# Side-chain substitutions in an antibody Fv directed at a glutaredoxin

The site on this GrxA family glutaredoxin, a small thiol-disulfide redox protein, mixes hydrophobic side chains with charged residues and exposed backbone. A binder has to cover the nonpolar surface without leaving the neighbouring polar groups stripped of water and unpaired. All structures and binding effects described here were computed, and none was measured.

Target: MKVVIYGKDQCVFCKRAKQLVEERDVDNEYIDIIETGLGKEGLEKIVGGPVTSVPQIFVDDVHVGGYTDLVSYLNKPNKPEVEE

Starting Fv: VH: EVQLVESGGGLVQPGGSLRLSCAASGFTFSDYDMNWVRQAPGKGLEWVGEILKGGYGVTTHYAESVKGRFTISRDDSKNSLYLQMNSLKTEDTAVYYCARIDRWDDFDPNGRHGLDPWGQGTTVTVSS VL: DIVMTQTPLSLSVTPGQPASISCKSSQSLQLGSDYAVLNWVLQKPGQSPQRLIYEASNRDSGVPDRFSGSGSGTDFTLKISRVEAEDVGVYYCMQYLFGVTFGQGTKLEIK

In silico complex, binder last:
């Protein structure tokens, strides 16, 4: 399993996503859309639709969404252990 | 005007349960992460937990002091945030605030960050 | 958890004099070179908390320019150039990078 995170520097959830994949010891790549010159428009081409936020996250080349979607993906099948 | 209004506070015995509500208005509730913060009498602010915006999944995080006893939920169709408190202890006595994480849209130049606004608070007293 | 430490915990200030509050975090709150995930929050007597400063140095709408925030990394400061009676209350720093953590609070009083 490999996680690819598209993000930028000024982004709390980009840092949370990066920390999450490192804590879970998951193969990952972080792509900064500003430093690479990709920008919003380039990311929209990769996602295949409008983008209003970062991060945009792919797992094994499948777009899963943003940070909350990554959390949900990584917590399967441990869903019932939600901190109550 | 952006507003948050808490309700449901009251007096409850140790070991009891109570459910707090937070009614939101003046903004698109479903676009925002929400938080509960509490303040014991004469003490400082203590984070209780968060619930993130999302479609079909629920992502919550809790302070260690309440983990396993408190559950945060939201109903986006009613613009409402909830805190279910079980197994209450005397140290849970506090004023409880709901607060919005001001949205960061990485492509919205008007975004501001942090907890804003805060509600007026609702008081929970856990006493024999 | 990120621990936030405020000093002093209490200030008693003559009106018109300056005040300064320090906040230190147990780890860096920096995102890139330009952004710190730090707010200052004011709770006036009998009121709910309200955001005062966001991103370490930006005043929220309606906050007088006598308030200024500064700092980066792990060290942050809130200054009031001339304290007024309406400034009394408890000032908290807070971070929201990983969970939310508040400092202990600094109570500002007029003497």
């Amino acid at each position: 399993m490999k996680v690819v995170i598209y993000g930028k520097d000024q982004c709390v959830f980009c840092k949370r996503a990066k920390q999450l994949v490192e804590e879970r010891d998951v193969d990952n790549e972080y792509i900064d859309i500003i430093e690479t010159g990709l920008g919003k428009e380039g990311l929209e081409k990769i996602v295949g639709g409008p983008v209003t936020s970062v991060p945009q996250i792919f797992v094994d080349d499948v777009h899963v969404g943003g940070y909350t979607d990554l959390v949900s993906y990584l917590n399967k099948p441990n869903k019932p252990e939600v901190e109550e | 005007e952006v507003q948050l209004v808490e309700s449901g506070g009251g007096l409850v015995q140790p070991g009891g349960s109570l459910r707090l509500s937070c009614a939101a208005s003046g903004f698109t509730f479903s676009d925002y992460d929400m938080n509960w913060v509490r303040q014991a009498p004469g003490k400082g602010l203590e984070w209780v937990g968060e619930i993130l915006k999302g479609g079909y999944g629920v992502t919550t995080h809790y302070a260690e002091s309440v983990k396993g006893r408190f559950t945060i939920s939201r109903d986006d169709s009613k613009n409402s945030l909830y805190l279910q408190m079980n197994s209450l202890k005397t140290e849970d006595t506090a004023v409880y605030y709901c607060a919005r994480i001001d949205r960061w849209d990485d492509f919205d130049p008007n975004g501001r960050h942090g907890l804003d606004p805060w509600g007026q608070g609702t008081t929970v007293t856990v006493s024999s | 958890d990120i621990v936030m430490t405020q000093t002093p915990l209490s200030l008693s200030v003559t009106p018109g004099q300056p005040a300064s509050i320090s906040c230190k975090s147990s780890q860096s709150l920096q995102l890139g070179s330009d952004y710190a995930v730090l707010n200052w929050v004011l709770q006036k007597p009998g009121q709910s908390p309200q955001r005062l400063i966001y991103e370490a140095s930006n005043r929220d709408s309606g906050v007088p320019d006598r308030f200024s925030g500064s700092g980066s990394g792990t060290d942050f400061t809130l200054k009031i150039s001339r304290v007024e009676a309406e400034d009394v209350g408890v000032y908290y720093c807070m971070q929201y990078l990983f969970g939310v953590t508040f400092g202990q609070g600094t109570k500002l009083e007029i003497k």

Heavy- and light-chain residues carry the prefixes H: and L:, target residues have no prefix, and numbering is sequential along each chain. Each mutant was built on and compared with the template, the best design up to that point.

## H:V58E, H:D106L and L:E55L

H:D106, in CDR-H3, lay against K8 and V54 and hydrogen-bonded to both. L:E55, in CDR-L2, grazed Q10, while H:V58, in CDR-H2, had no consistent partner. The mutant was predicted to bind worse and was set aside. It could not be placed reliably on the target, so the cause remained unclear.

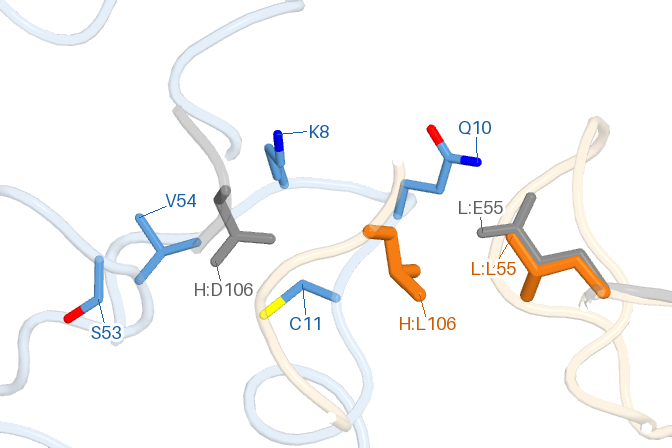
H:D106L and L:E55L, with the mutant laid onto the template's pose, showing old side chains in gray, new ones in orange and target K8, Q10, C11, S53 and V54 in blue. Dashes in these pictures mark polar contacts in a single prediction; some don't hold up in repeat predictions, and the text doesn't count them.

## H:V58N, H:D105L and H:F107D

In CDR-H3, H:F107 rested against I33, K40 and the V51–V54 loop, and H:D105 touched T52. H:V58 made no lasting contact. These substitutions were expected to reduce affinity, leaving the starting design as the template. No dependable binding geometry emerged, although a carboxylate would plausibly be ill suited to the largely nonpolar surroundings of the phenyl ring.

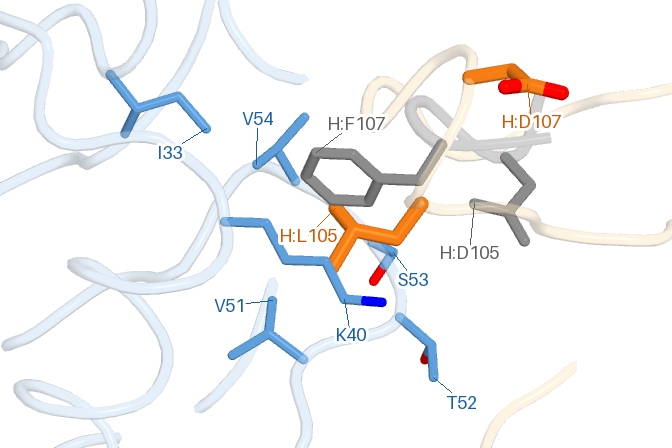
H:F107D and H:D105L with target I33, K40 and V51–V54.

## H:G55L, H:P109T and H:R112Y

Neither H:G55 in CDR-H2 nor H:P109 and H:R112 in CDR-H3 engaged the target consistently. The mutant was predicted to bind far better and became the template.

The Fv shifted on the target. H:L55 met G65 and D69, with a backbone hydrogen bond to D69. The H:T109 backbone bonded to K8, and H:Y112 covered V12 and F13. Elsewhere, H:R103 reached F13 and H:T59 bonded to T68 and S72, while H:D106 lost its bonds to K8 and V54. Added nonpolar burial probably contributed, but no single substitution could be credited.

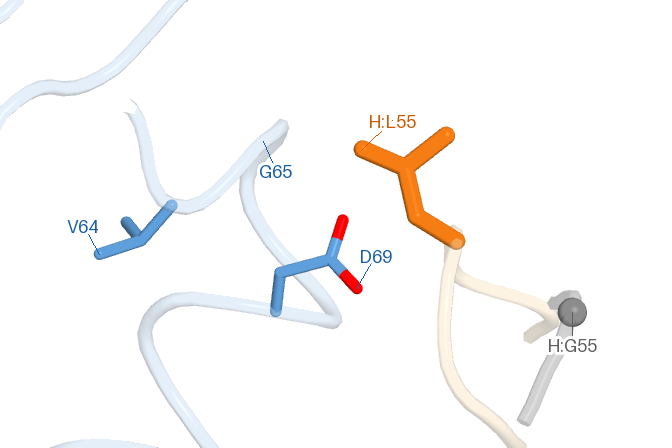
H:G55L with target V64, G65 and D69, the old binder laid onto the new pose.

## H:K53I, H:G57S and H:D108E

H:K53 and H:G57, in CDR-H2, only brushed T68, and H:D108, in CDR-H3, was similarly marginal at K8. The combination was predicted to be beneficial and was carried forward.

H:S57 hydrogen-bonded to D69 through both backbone and side chain, and neighbouring H:Y56 gained contact with V64 and a backbone bond to D69. H:T59 lost its hydrogen bonds, and H:I53 and H:E108 stayed peripheral. Serine, a small donor suited to a carboxylate, seemed the likeliest contributor, though it was not tested alone.

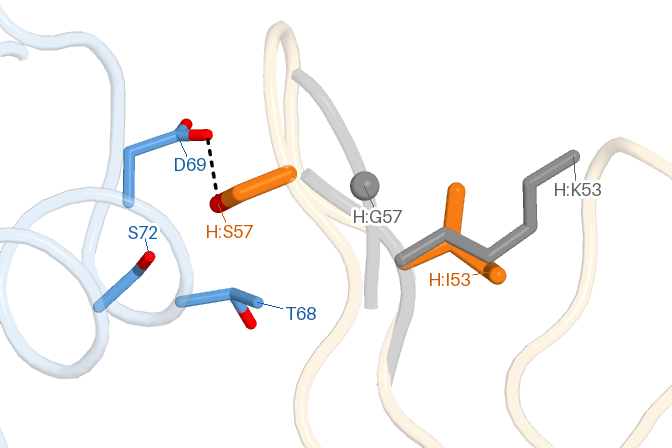
H:G57S and H:K53I with target T68, D69 and S72.

## H:L55G, H:S57T and H:E108D

H:L55 lay against G65 and, like H:S57, bonded to D69, while H:E108 skimmed K8. This mutant was a poorer predicted binder and was not kept. The bonds to D69 survived and H:T57 added contact with S72, but H:G55 no longer covered G65. Removing the leucine may have cost both buried surface and loop rigidity.

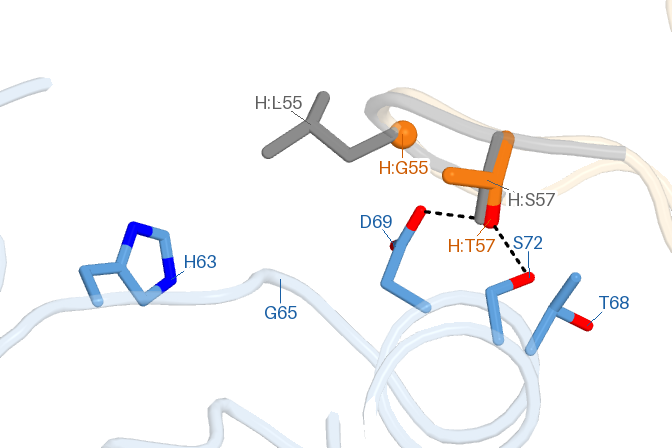
H:S57T and H:L55G with target H63, G65, T68, D69 and S72.

## H:I53K, H:Y56P and L:F98Y

H:Y56 contacted V64 and G65 and bonded to D69 through its backbone, whereas H:I53 hardly reached T68. In CDR-L3, L:F98 lay along K15, R16 and Q19. Predicted binding was far worse, and the template stood.

H:P56 disengaged, H:L55 and H:S57 also lost their bonds to D69, and L:Y98 lost R16. H:K53 remained marginal. Proline lacks an amide hydrogen and restricts the backbone, which could explain why the loop released D69.

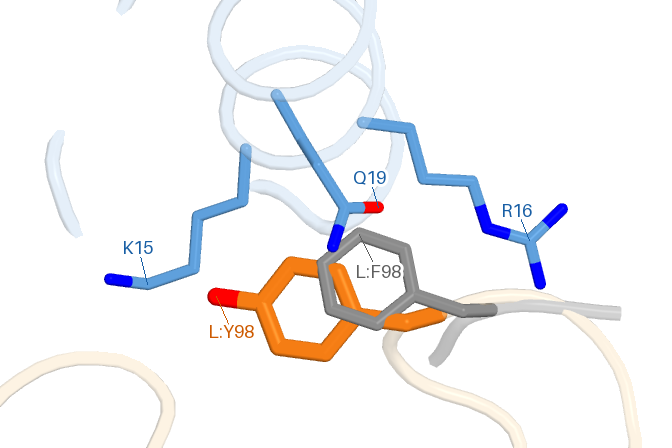
L:F98Y with target K15, R16 and Q19.

## H:G54I, H:S57I and H:T59N

Within CDR-H2, H:G54 lightly touched T68 and D69, H:S57 bonded to D69, and H:T59 sat against T68, V71 and S72. The substitutions were predicted to be strongly deleterious and were dropped. The modelled complex was too uncertain to assign contacts. Branched isoleucines may have crowded the loop, and H:S57I necessarily removed the hydroxyl that had paired with D69.

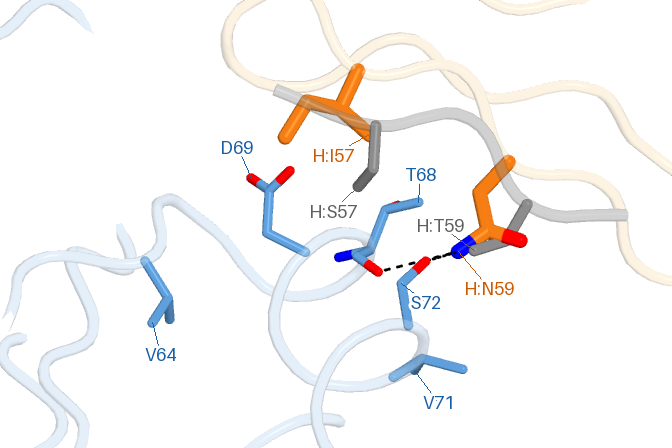
H:T59N and H:S57I with target V64, T68, D69, V71 and S72.

## H:R103T, H:F107E and H:Y112F

In CDR-H3, H:R103 touched F13, H:Y112 covered V12 and F13, and H:F107 occupied the patch formed by I33, K40 and V51–V54, with its backbone bonded to K8. The mutant was predicted to bind worse than the template and did not replace it. H:T103 and H:E107 had no stable contacts, and H:F112 retained only V12. Lost hydrophobic burial was the probable cause, in line with the earlier acidic substitution of H:F107.

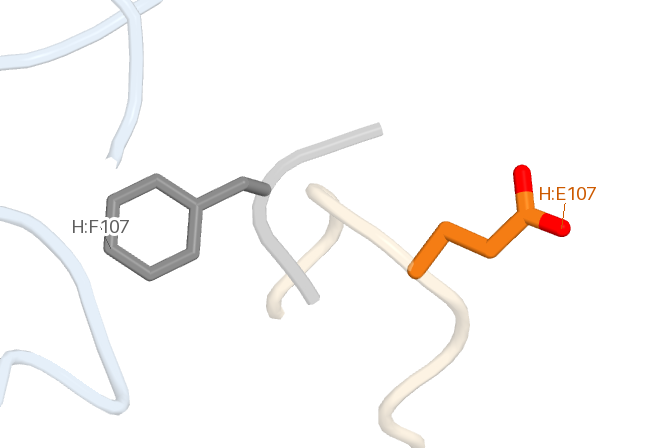
H:F107E, with the old binder laid onto the new pose and no target residue near enough to draw.

## H:R103I, H:T109E and H:H113G

H:R103 contacted F13 and the H:T109 backbone bonded to K8, while H:H113, also in CDR-H3, had no regular partner. This set was expected to enhance affinity and gave the new template.

H:I103 covered both V12 and F13, although H:Y112 lost F13 and neither H:E109 nor H:G113 engaged the target. The unchanged H:D105 settled against C11 and V12 and hydrogen-bonded to the V12 backbone. A compact aliphatic residue plausibly suited this nonpolar surface better than arginine, and the other substitutions may have helped by reshaping the loop.

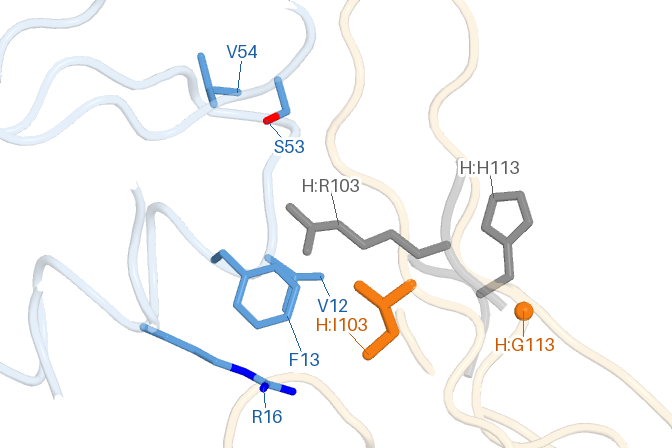
H:R103I and H:H113G with target V12, F13, R16, S53 and V54.

## H:D33I, H:L55Y and H:D105Y

H:D105 now sat among C11, V12 and V54, its side chain bonded to the backbone of V12 and F13 and its main chain to that of V54. H:L55 contacted G65 and D69, and H:D33, in CDR-H1, grazed F13. The mutant was a far poorer predicted binder and was discarded.

H:I33 met F13, and H:Y55 added hydrogen bonds to S53 and Q56. However, H:Y105 touched C11 and F13 without any of the aspartate's bonds, and H:I103 lost V12. The new contacts apparently could not compensate for that lost backbone recognition.

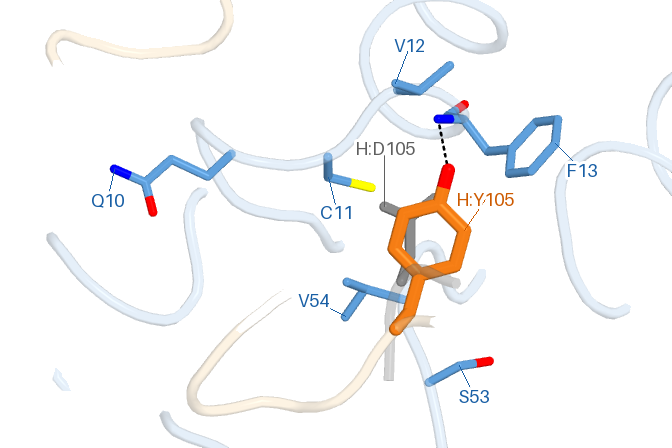
H:D105Y with target Q10–F13, S53 and V54.

## H:I53N, H:G54K and H:Y56I

H:Y56 lay over V64, G65 and D69, with a backbone bond to D69, whereas H:I53 and H:G54 made only glancing contact around T68. The substitutions were expected to reduce affinity and were not retained. H:K54 reached T68, but H:N53 and H:I56 held no steady contact, and H:L55 and H:S57 lost their bonds to D69. Because isoleucine retains an amide hydrogen, this network probably also depended on loop shape or on support from the tyrosine ring.

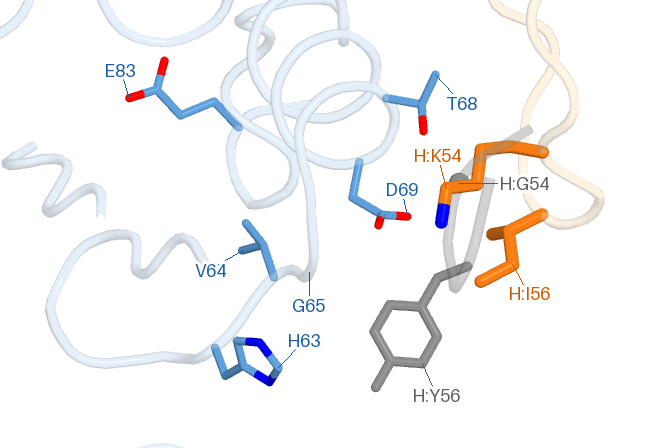
H:Y56I and H:G54K with target H63–G65, T68, D69 and E83.

## H:L55R, H:I103W and H:D105F

H:L55 rested on G65, H:I103 covered V12 and F13, and H:D105 bonded to the backbone of V12, F13 and V54. The mutant was predicted to bind much worse, so the template was unchanged.

H:R55 moved to H63 while keeping its backbone bond to D69, and H:W103 retained only F13. H:F105 touched F13 and S53 without hydrogen bonding. H:Y112 picked up a bond to the V12 backbone, but this seemed a poor replacement for the carboxylate.

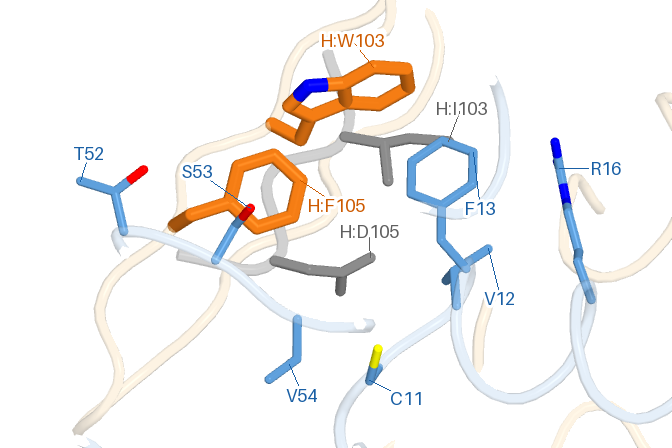
H:D105F and H:I103W with target C11–F13, R16 and T52–V54.

## H:F107Y, L:L31Y and L:F98N

H:F107 filled its patch beside I33 and K40 and paired with the T52 backbone. L:L31, in CDR-L1, contacted Q10–V12 and K15, and L:F98 spanned K15, R16 and Q19. A large reduction in affinity was expected, and the mutant was set aside.

H:Y107 kept the T52 bond but moved toward I34 and G39, bonding to the K40 backbone and giving up its close fit against V51–V54. L:Y31 lost C11 and K15, and L:N98 made only a hydrogen bond to Q19. Poorer nonpolar fit in both chains probably outweighed the new polar contacts.

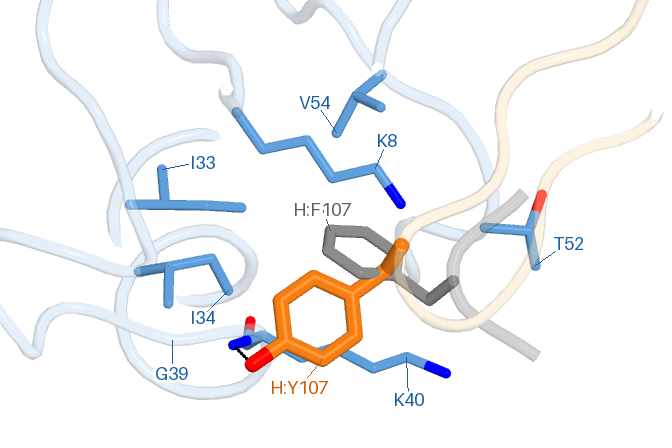
H:F107Y with target K8, I33, I34, G39, K40, T52 and V54.

## H:Y56E, H:N110R and H:Y112F

H:Y56 covered V64, G65 and D69. In CDR-H3, H:N110 skirted K8 and Q10, and H:Y112 touched V12 and bonded to the Q10 backbone. The combination was predicted to be deleterious and was not adopted.

H:E56 scarcely reached D69, and H:S57 lost its bonds there. H:R110 found no partner, and H:F112 contacted Q10 and V12 without a hydrogen bond. Repulsion between the glutamate and D69, loss of the H:Y56 ring and removal of the H:Y112 hydroxyl could each have contributed.

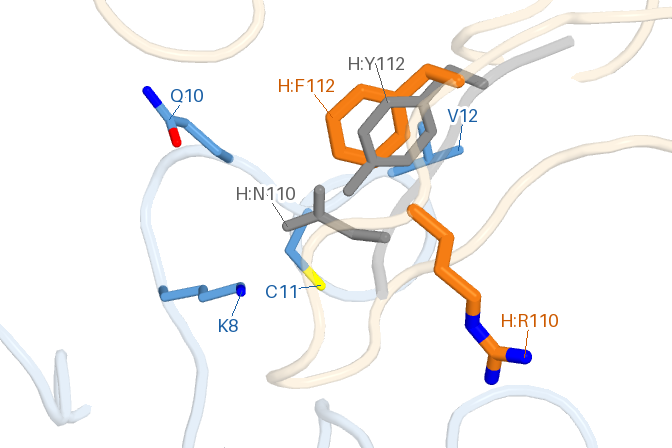
H:Y112F and H:N110R with target K8 and Q10–V12.

## H:D105W, H:F107Y and L:L97Y

H:D105 bonded to the backbone of V12, F13 and V54, and H:F107 lay between I33, K40 and V51–V54. L:L97, in CDR-L3, touched V12 and K15 and bonded to R16 through its backbone. This mutant was a much poorer predicted binder, and the template stayed.

H:W105 contacted S53 and V54 without hydrogen bonds, H:Y107 touched only G39 and K40, and both L:Y97 and H:I103 lost V12. The larger side chains appeared to dislodge CDR-H3 from its close fit.

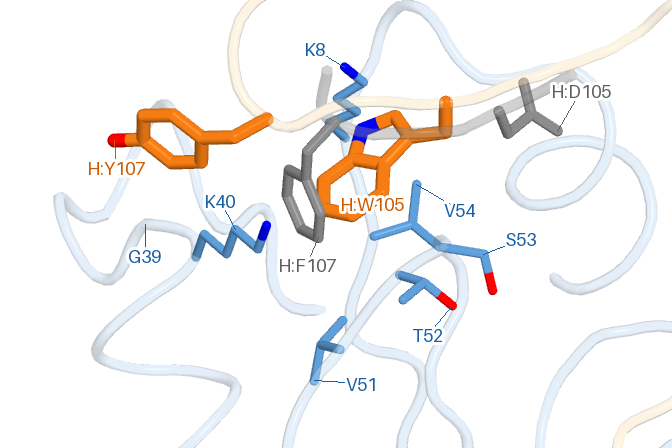
H:F107Y and H:D105W with target K8, G39, K40 and V51–V54.

## H:D106S, H:F107L and L:F98G

H:D106 now made only faint contact with K8, T52 and S53. H:F107 held its patch around V51–V54, and L:F98 lay along K15, R16 and Q19. The substitutions were predicted to be roughly neutral, and the template was retained.

H:L107 preserved the phenylalanine's contacts except I33, and the H:S106 backbone bonded to K8. L:G98 merely brushed R16. Leucine thus seemed an adequate hydrophobic substitute, and the L:F98 ring either contributed little or had its loss offset.

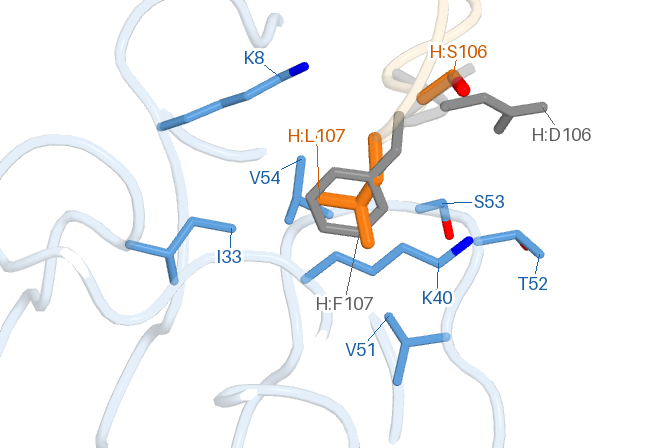
H:F107L and H:D106S with target K8, I33, K40 and V51–V54.

## H:I53T, H:F107L and L:Y96I

H:I53 grazed T68, H:F107 contacted I33, K40 and V51–V54, and the backbone of L:Y96, in CDR-L3, bonded to R16. The mutant was predicted to bind worse and was not carried forward. H:L107 again lost I33, here adding a backbone bond to K8, while H:T53 and L:I96 kept their predecessors' contacts. The contacts did not explain why this outcome differed from that of the previous mutant.

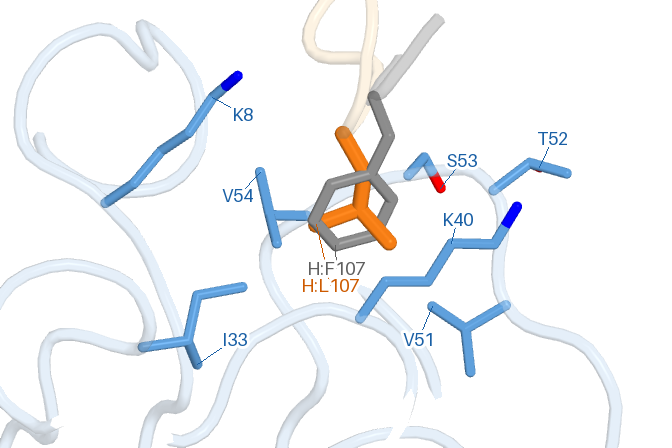
H:F107L with target K8, I33, K40 and V51–V54.

## H:T59S, H:I103W and H:D105Y

H:T59 sat against T68, V71 and S72, H:I103 covered V12 and F13, and H:D105 bonded to the backbone of V12, F13 and V54. The set was expected to reduce affinity sharply and was rejected.

H:S59 kept only V71, and H:W103 still covered V12 and F13. H:Y105 lay against K8 and T52–V54 with no hydrogen bonds. Although H:E50 gained a salt bridge to R16 and H:S57 a bond to S72, loss of the aspartate's interactions again seemed to dominate.

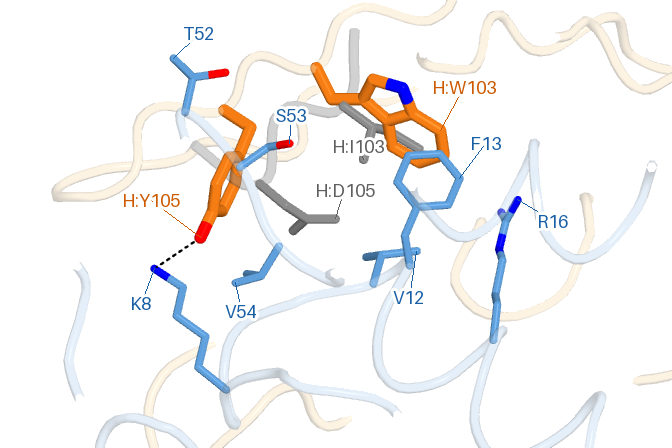
H:D105Y and H:I103W with target K8, V12, F13, R16 and T52–V54.

## Combined substitutions and preferences of the site

The best design carried H:K53I, H:G55L, H:G57S, H:R103I, H:D108E, H:P109E, H:R112Y and H:H113G, with an unchanged light chain. It was predicted to bind far better than the starting Fv, through a confidently modelled interface that also included a salt bridge from H:E108 to K40.

Final Fv: VH: EVQLVESGGGLVQPGGSLRLSCAASGFTFSDYDMNWVRQAPGKGLEWVGEILIGLYSVTTHYAESVKGRFTISRDDSKNSLYLQMNSLKTEDTAVYYCARIDIWDDFEENGYGGLDPWGQGTTVTVSS VL: DIVMTQTPLSLSVTPGQPASISCKSSQSLQLGSDYAVLNWVLQKPGQSPQRLIYEASNRDSGVPDRFSGSGSGTDFTLKISRVEAEDVGVYYCMQYLFGVTFGQGTKLEIK

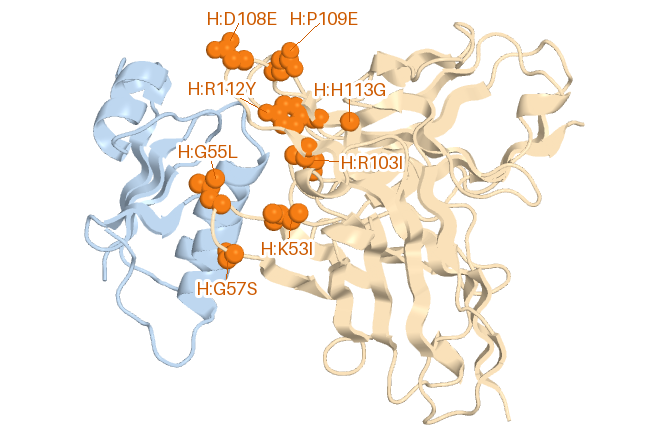
The whole final complex, with the target in pale blue, the binder in pale orange and side chains that differ from the start as orange spheres.

Because substitutions were always made in groups, the preferences of individual positions were inferred. In CDR-H3, the predictions favored a small hydrogen-bond acceptor, aspartate, at H:105 facing the backbone of V12 and F13. They favored a nonpolar side chain at H:107 against V51–V54, with phenylalanine retained and leucine tolerated in one setting. A compact hydrophobe at H:103 and tyrosine at H:112 completed the cover around V12.

In CDR-H2, the predictions favored leucine, tyrosine and serine at H:55–57, which covered V64 and G65 and presented hydrogen-bond donors to D69, with threonine at H:59 against the target helix. Leucines at L:31 and L:97 supplied nonpolar contact with V12 and K15.

The predictions disfavored aromatic residues at H:105, acidic residues or tyrosine at H:107, and CDR-H2 substitutions that released D69. Extra bulk and new contacts elsewhere did not make up for those changes in any modelled mutant.